Tuning a minibinder against a blue copper domain protein

The target is a blue (type 1) copper domain-containing protein from Methylocystis, and the sequence used here may be just one domain of it.

Target sequence: MKSLLLSRRLSLTIGLAALAASPSALAEPAPTQINIEHYAFGPPELTVKAGEKVSFVNNDQIPHSVVVQAPNGETFRSKEQLDEGEAFNVVFSTAGEAAYFCDLHPGMRGKITVTK

Starting minibinder, 91 residues: SLLARIREAKKNPTAEEVDAIIEEVGQRVIQQRDEKREERRREGEGGEDEEEDEKFYKMLFRLLFKATLLAKKGRYREAIRILIDIIQALQ

The predicted pose of the binder on its target:
């Protein structure tokens, strides 16, 4: 006959509030990140070794783009609209100077020096 | 003033001037939003219309990006009209 179905209990496992605790800063490696913020790249000049990843992160509430002109003549392009919180990653294989800019906002530019 | 600069640019718009104005307007919007956020923080509780302020600035950023895309297409007068509306909304 009728099986007993368990009554619904309003049992909501509220996700714990995110702790804003950062781990010790000394446990983090040196940043290879370039922030896009306030219509600018920060830092505007960065030095990395060949093979290291550089991450461009958009912290503005307006989309930006990244166009990188690598030392070997290659061009790396992000998607045309890199939204808030999105990242674009580049790895350089050749030492030299890479220039980069936003093609949505021509006044936004920077430089990466790639060492061996 | 920035509004006077924008109205002057409307008479003979160029890519260089419109692009510069877009970036300056964008910096102004960010500055006002950040000032509102700091003011609420100093008062100990944002509470009331914090969500409404954030929605207002999100709308301005969307308009600003629309102006950016129009300028990229060479539609400077349409971009300038939006930039005027943004500045007037900031008061």
């Amino acid at each position: 006959m009728k099986s007993l179905l368990l009554s619904r209990r309003l049992s909501l496992t509220i996700g714990l509030a995110a702790l804003a605790a950062s781990p010790s800063a000394l446990a983090e490696p040196a940043p290879t990140q370039i922030n896009i913020e306030h219509y600018a790249f920060g830092p505007p000049e960065l030095t990395v070794k060949a093979g290291e990843k550089v991450s461009f992160v958009n912290n503005d509430q307006i989309p930006h783009s990244v166009v990188v002109q690598a030392p070997n003549g290659e061009t790396f392009r992000s998607k045309e609209q890199l939204d808030e919180g999105e990242a674009f990653n580049v790895v350089f294989s050749t030492a030299g100077e890479a220039a980069y800019f936003c093609d949505l906002h021509p006044g936004m530019r920077g430089k990466i020096t790639v060492t061996k | 003033s920035l509004l006077a600069r924008i109205r002057e640019a409307k008479k003979n718009p160029t890519a260089e001037e419109v692009d510069a104005i877009i970036e300056e307007v964008g910096q102004r919007v960010i500055q006002q939003r950040d000032e509102k956020r700091e003011e609420r923080r100093r008062e100990g509780e944002g509470g009331e219309d914090e969500e409404e302020d954030e929605k207002f600035y999100k709308m301005l950023f969307r308009l600003l990006f629309k102006a950016t895309l129009l300028a990229k297409k060479g539609r400077y007068r349409e971009a300038i009209r939006i930039l005027i509306d943004i500045i007037q909304a900031l008061q």

The site consists mostly of target loops, including H38 and Y39, D60 to P63, Q81, and D103 to M108. The binder faces them with its second and third helices. Each round makes one mutation in the best design so far and is compared with that design. All structures and binding effects described here come from computation, and none has been measured.

1. Carrying F to R at position 61, the binder is predicted to bind far worse than the starting design. F61, on helix 3, rests against the target's Q61, whereas the mutant cannot be placed reliably on the target. A flexible, charged side chain is probably a poor substitute for a flat, nonpolar ring here. F61 stays.

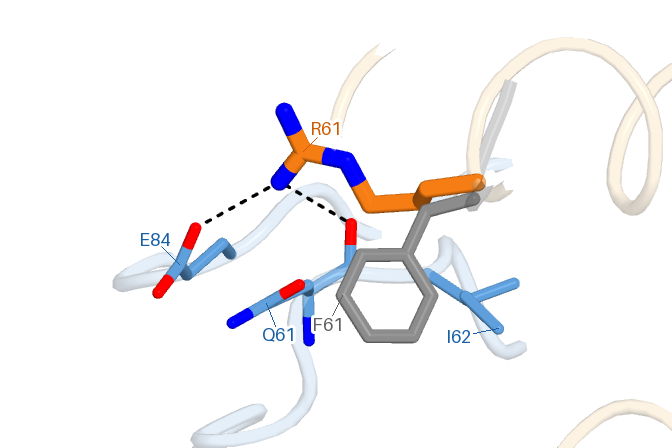
F to R at position 61, with the old side chain in gray, the new one in orange and target residues Q61, I62 and E84 in blue. Throughout, dashed lines are the polar contacts of just the one model drawn; the description keeps to bonds found in a majority of the models.

2. If we introduce T to L at position 68, what we see is much looser predicted binding. T68, on helix 3, lies against the target's L104 and H105, and with leucine no dependable binding arrangement emerges. Leucine is larger and has no hydroxyl, so crowding, lost polarity or both may be responsible. We keep T68.

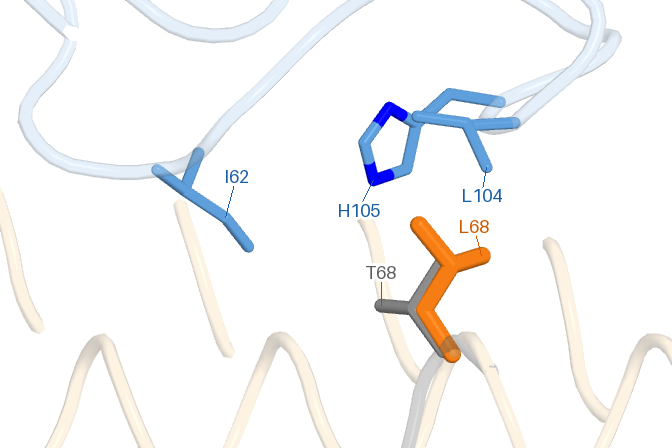
T to L at position 68, with the variant laid onto the earlier design's pose, beside target I62, L104 and H105.

3. The next mutation is D to I at position 19, and predicted binding worsens. D19, on helix 2, touches the target's P106. Isoleucine might seem a natural partner for a proline ring, yet the mutant's placement is uncertain. This suggests that aspartate offers something a nonpolar group cannot, and D19 remains.

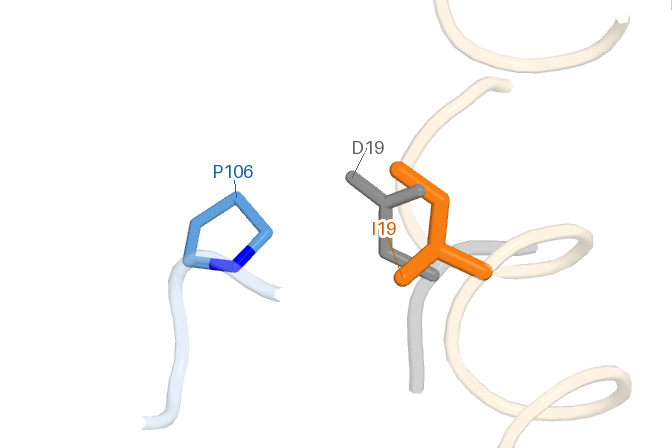
D to I at position 19, next to target P106.

4. Under K to L at position 72, modelled binding to the target is far worse. K72, on helix 3, does two jobs: it hydrogen bonds to the backbone of target D103 and leans on target L104. The mutant has no trustworthy pose to inspect, but a leucine side chain cannot donate that bond, which may explain the loss. K72 is retained.

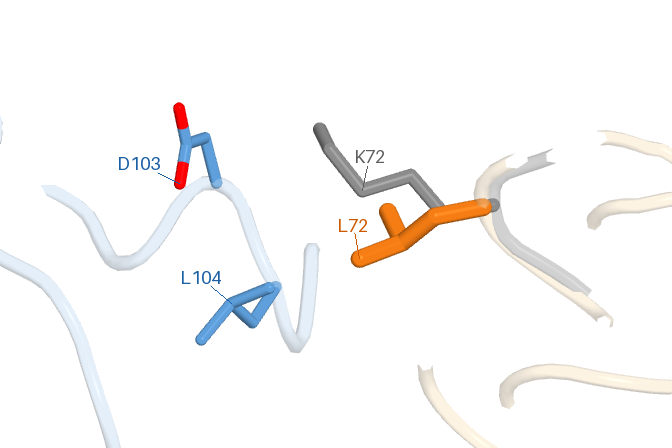
K to L at position 72, with the variant laid onto the earlier design's pose, beside target D103 and L104.

5. Carrying F to V at position 65, the binder is expected to bind far worse. The F65 ring on helix 3 spans the target's I62, P63, Q81 and L104, a largely nonpolar patch formed by separate loops. With valine, no convincing complex is found, probably because the side chain is too short to cover this patch. The starting design remains the best so far.

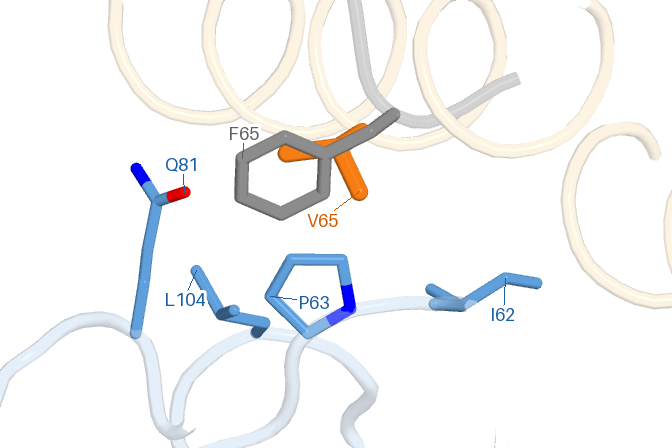
F to V at position 65, among target I62, P63, Q81 and L104.

6. If we introduce Q to R at position 27, we see much tighter predicted binding. Both side chains reach from helix 2 to lie against the target's Y39, so the contacts alone do not explain the gain. Arginine's longer reach and flat, charged tip may suit the surroundings of the tyrosine better. R27 is carried forward in the new best design so far.

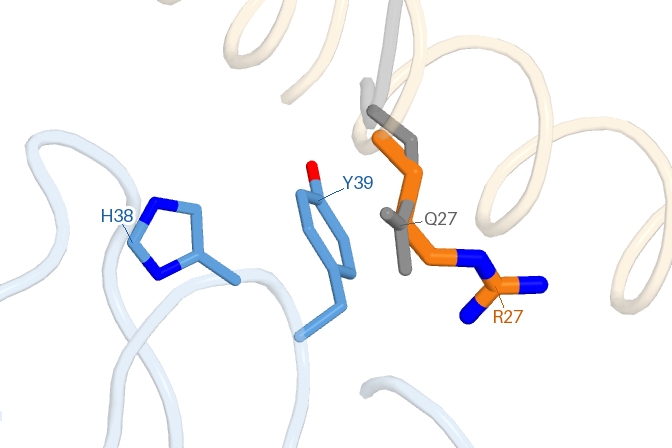
Q to R at position 27, beside target H38 and Y39.

7. Here the mutation is I to V at position 30, and computed binding worsens. Like isoleucine, valine at this helix 2 position meets the target's H38 and Y39. Elsewhere, however, binder E23 loses touch with target Y39, and binder F61 with target I62. Removing a single carbon may alter how both helices sit, so we keep I30.

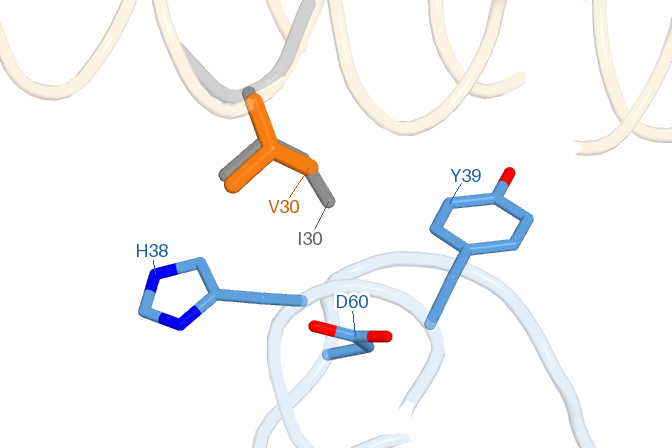
I to V at position 30, near target H38, Y39 and D60.

8. Under D to T at position 34, predicted binding is worse. D34, on helix 2, hydrogen bonds to the target's H38, which threonine only grazes. The neighbouring bond from binder R33 to target Q61 also disappears, suggesting that these polar contacts support each other. D34 stays.

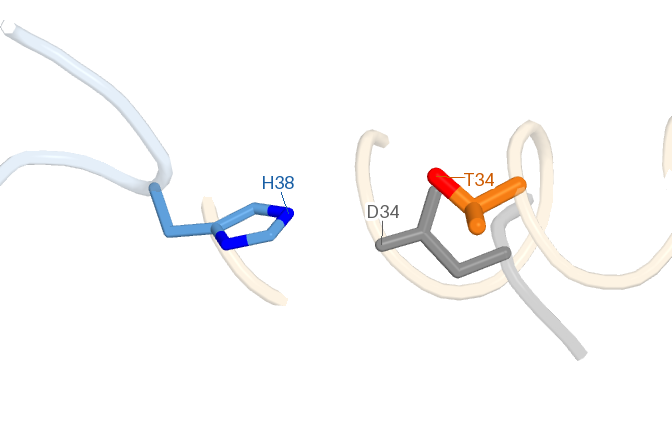
D to T at position 34, next to target H38.

9. Carrying E to D at position 23, the binder is predicted to bind far worse than the best design so far. E23, on helix 2, lies along the target's Y39 and H105 and hydrogen bonds to the backbone of target G107. Aspartate preserves the charge, yet gives no reliable pose. Its shorter chain probably offers less nonpolar surface and puts the charge in the wrong place. The mutation is dropped.

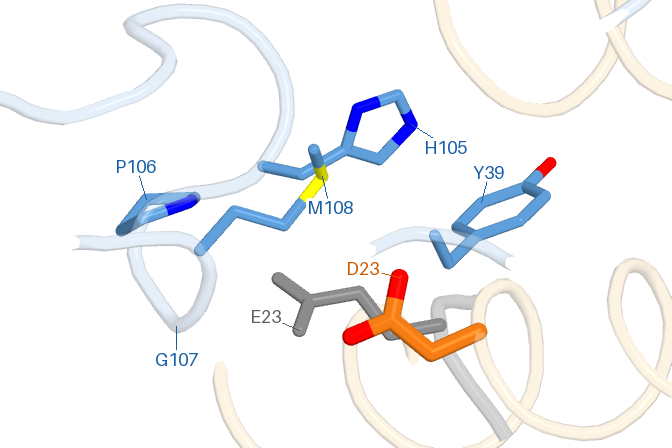
E to D at position 23, facing target Y39 and H105 to M108.

10. If we introduce L to V at position 64, modelled binding becomes much looser. L64, on helix 3, rests on the target's I62, while valine only brushes that residue and target Y39. The hydrogen bonds from binder E23 to the target's G107 backbone and from binder D34 to target H38 are also lost. Valine branches close to the backbone and suits helices less well, which may disturb the wider fit. It is not kept.

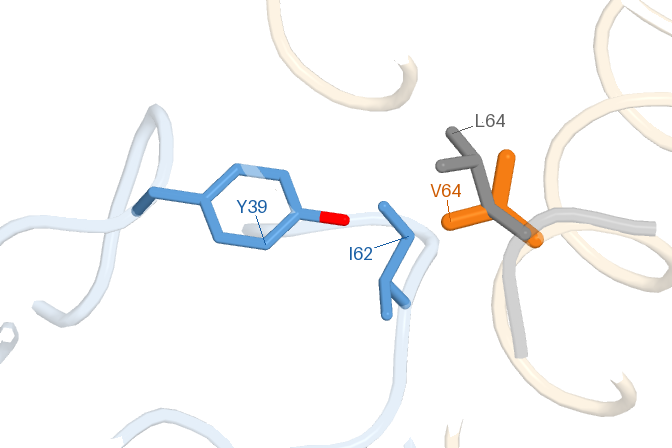
L to V at position 64, beside target Y39 and I62.

11. This round concerns T to S at position 68, and predicted binding worsens. In the best design so far, T68 only skims the target's L104 and H105. Serine hydrogen bonds to that histidine, but the binder shifts. Its I30 now meets target I62 and its K72 forms a salt bridge with target E80, while F65 leaves target I62 and K72 lets go of target D103 and L104. The new contacts apparently do not repay the lost ones, and T68 stays.

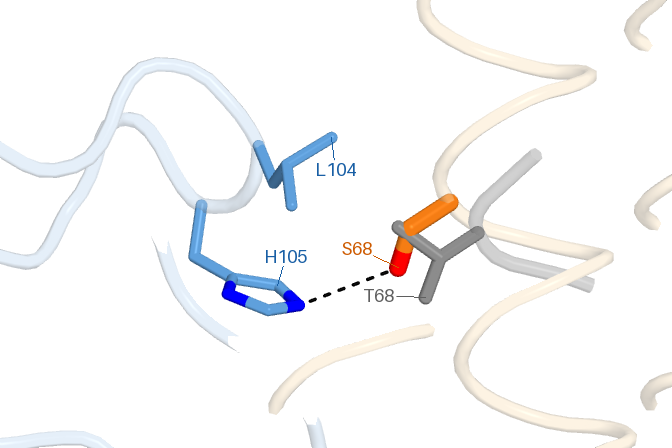
T to S at position 68, beside target L104 and H105.

12. Under T to L at position 68, now with R27 in the binder, computed binding is far worse. As in round 2, the mutant cannot be positioned with confidence. Threonine's light contact with target L104 and H105 evidently need not mean that a larger nonpolar group will fit. We keep T68.

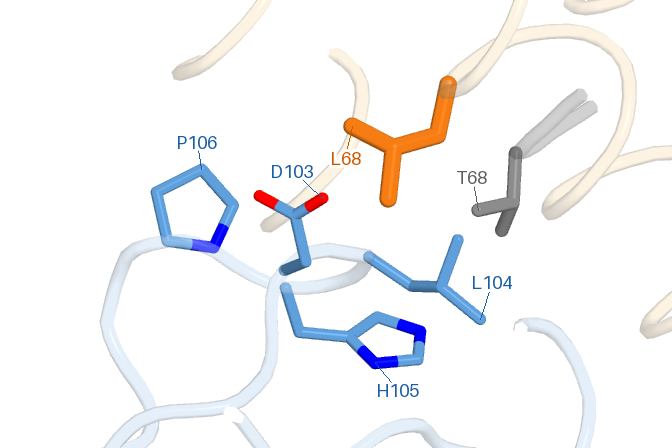
T to L at position 68, facing target D103 to P106.

13. Carrying L to F at position 64, the binder is expected to bind far worse. Leucine sits against the target's I62, but with phenylalanine no credible arrangement is found. The rigid ring may be too bulky for the space between helix 3 and the target. The mutation is set aside.

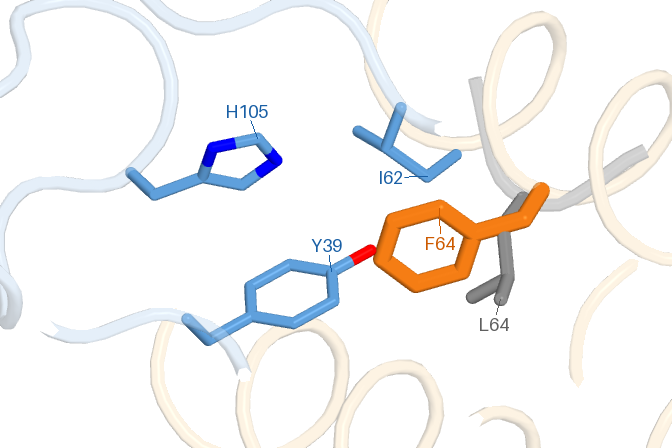
L to F at position 64, with the variant laid onto the earlier design's pose, near target Y39, I62 and H105.

14. If we introduce L to A at position 64, we see tighter predicted binding. Alanine hardly reaches the target's Y39 and I62, yet binder T68, a turn away, gains a hydrogen bond to target H105. Smaller size is not the whole explanation, since valine does badly. Alanine is also unbranched and favors helices, which may let helix 3 settle more comfortably. A64 joins R27 in the best design so far.

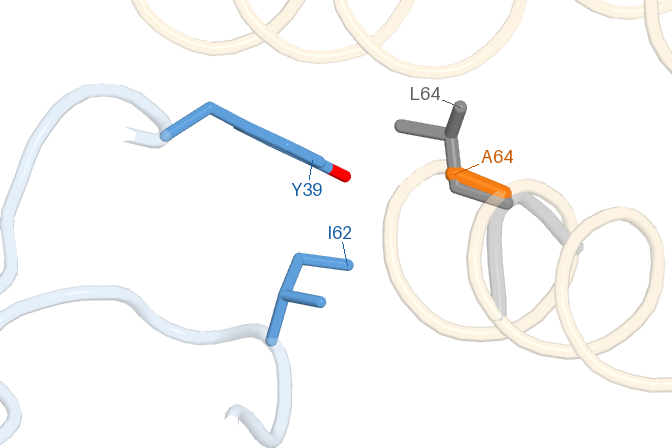
L to A at position 64, with the old binder laid onto the new pose, beside target Y39 and I62.

15. The mutation considered here is E to I at position 23, and predicted binding improves. Isoleucine keeps glutamate's contacts with target Y39, H105 and G107 but gives up the hydrogen bond to the G107 backbone. Binder D19 takes over that bond and moves from target P106 to H105, while binder R27 no longer rests against Y39. Together with round 9, this suggests that nonpolar surface matters more than charge at position 23. I23 is carried forward.

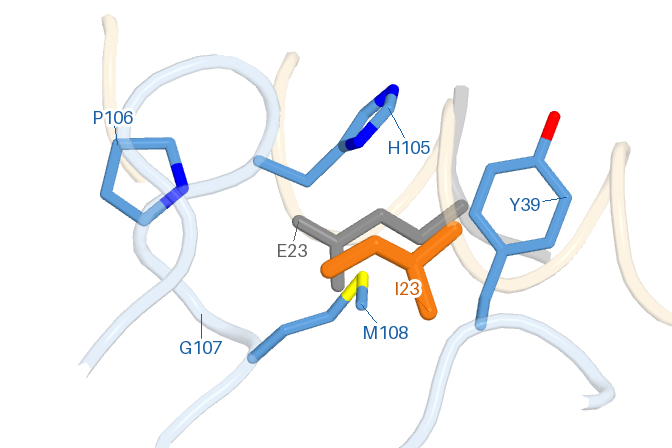
E to I at position 23, facing target Y39 and H105 to M108.

16. Under R to L at position 27, modelled binding is worse. In the best design so far, R27 hydrogen bonds to the backbone of the target's H38 and Y39. Leucine lies against the same residues, but its side chain cannot form those bonds. This stretch of loop appears to prefer a long hydrogen bond donor, and R27 stays.

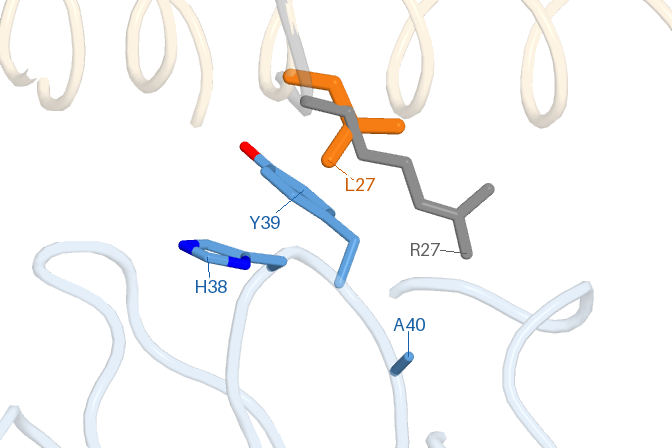
R to L at position 27, beside target H38, Y39 and A40.

17. Carrying D to T at position 19, the binder is predicted to bind far worse. Threonine still touches the target's H105 but loses aspartate's hydrogen bond to the G107 backbone, and binder I23 also parts from G107. With isoleucine at position 23, the bond to this loop probably depends on D19. Neither replacement tried here matches aspartate, which is retained.

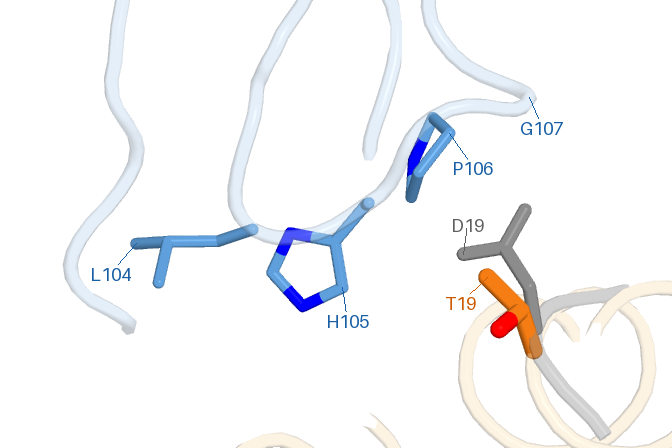
D to T at position 19, facing target L104 to G107.

18. If we introduce I to R at position 30, we see much looser predicted binding. I30 nestles against the target's H38 and Y39. Arginine leaves Y39, lies along target E37 and H38, forms salt bridges with target E37 and D60, and hydrogen bonds to the target's N59 backbone. Binder F61 also gains contact with target I62. These additions do not explain the outcome, although losing Y39 and stripping water from charged groups may cost more than they return. We keep I30.

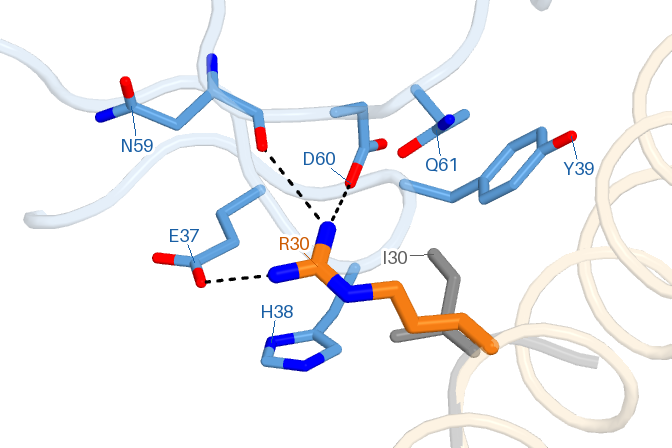
I to R at position 30, among target E37 to Y39 and N59 to Q61.

The best design overall combines Q to R at position 27, L to A at position 64 and E to I at position 23. It is predicted to bind far better than the start, and its interface is modelled with confidence.

Final sequence: SLLARIREAKKNPTAEEVDAIIIEVGRRVIQQRDEKREERRREGEGGEDEEEDEKFYKMLFRLAFKATLLAKKGRYREAIRILIDIIQALQ

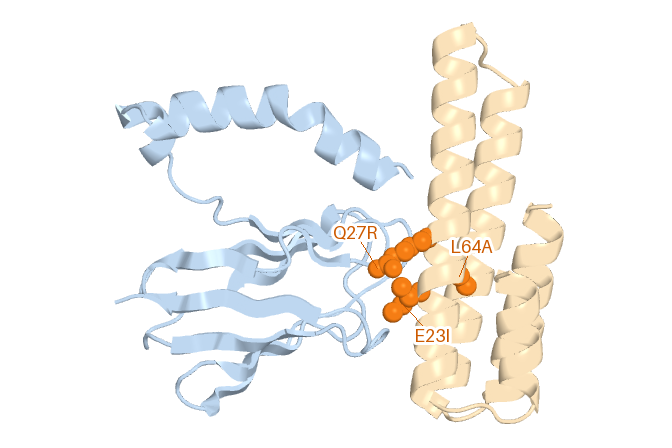
The whole final complex, with the target in pale blue, the binder in pale orange and the side chains that differ from the start as orange spheres.

On binder helix 2, the predictions favor a mix of nonpolar contact and well-placed hydrogen bonds. Isoleucines at positions 23 and 30 flank the target's Y39, while aspartate at 19 and arginine at 27 bond to the backbone of the target's loops. Aspartate at 34 bonds to target H38. Arginine at 33 bonds to target Q61, though no round tests it.

On helix 3, they favor phenylalanine at 61 against target Q61 and at 65 across the patch around target I62 and L104. They also favor a small alanine at 64, threonine at 68 to bond with target H105, and lysine at 72, which in the final model forms a salt bridge with target D103.

The predictions argue against a bulky ring or valine at 64, leucine or serine at 68, arginine at 30 or 61, and trimming the side chain to aspartate at 23 or valine at 30 or 65. They also discourage giving up the polar contacts at 19, 27, 34 and 72. Above all, they favor side chains that let both helices sit well on the loops, even over those that make more contacts of their own.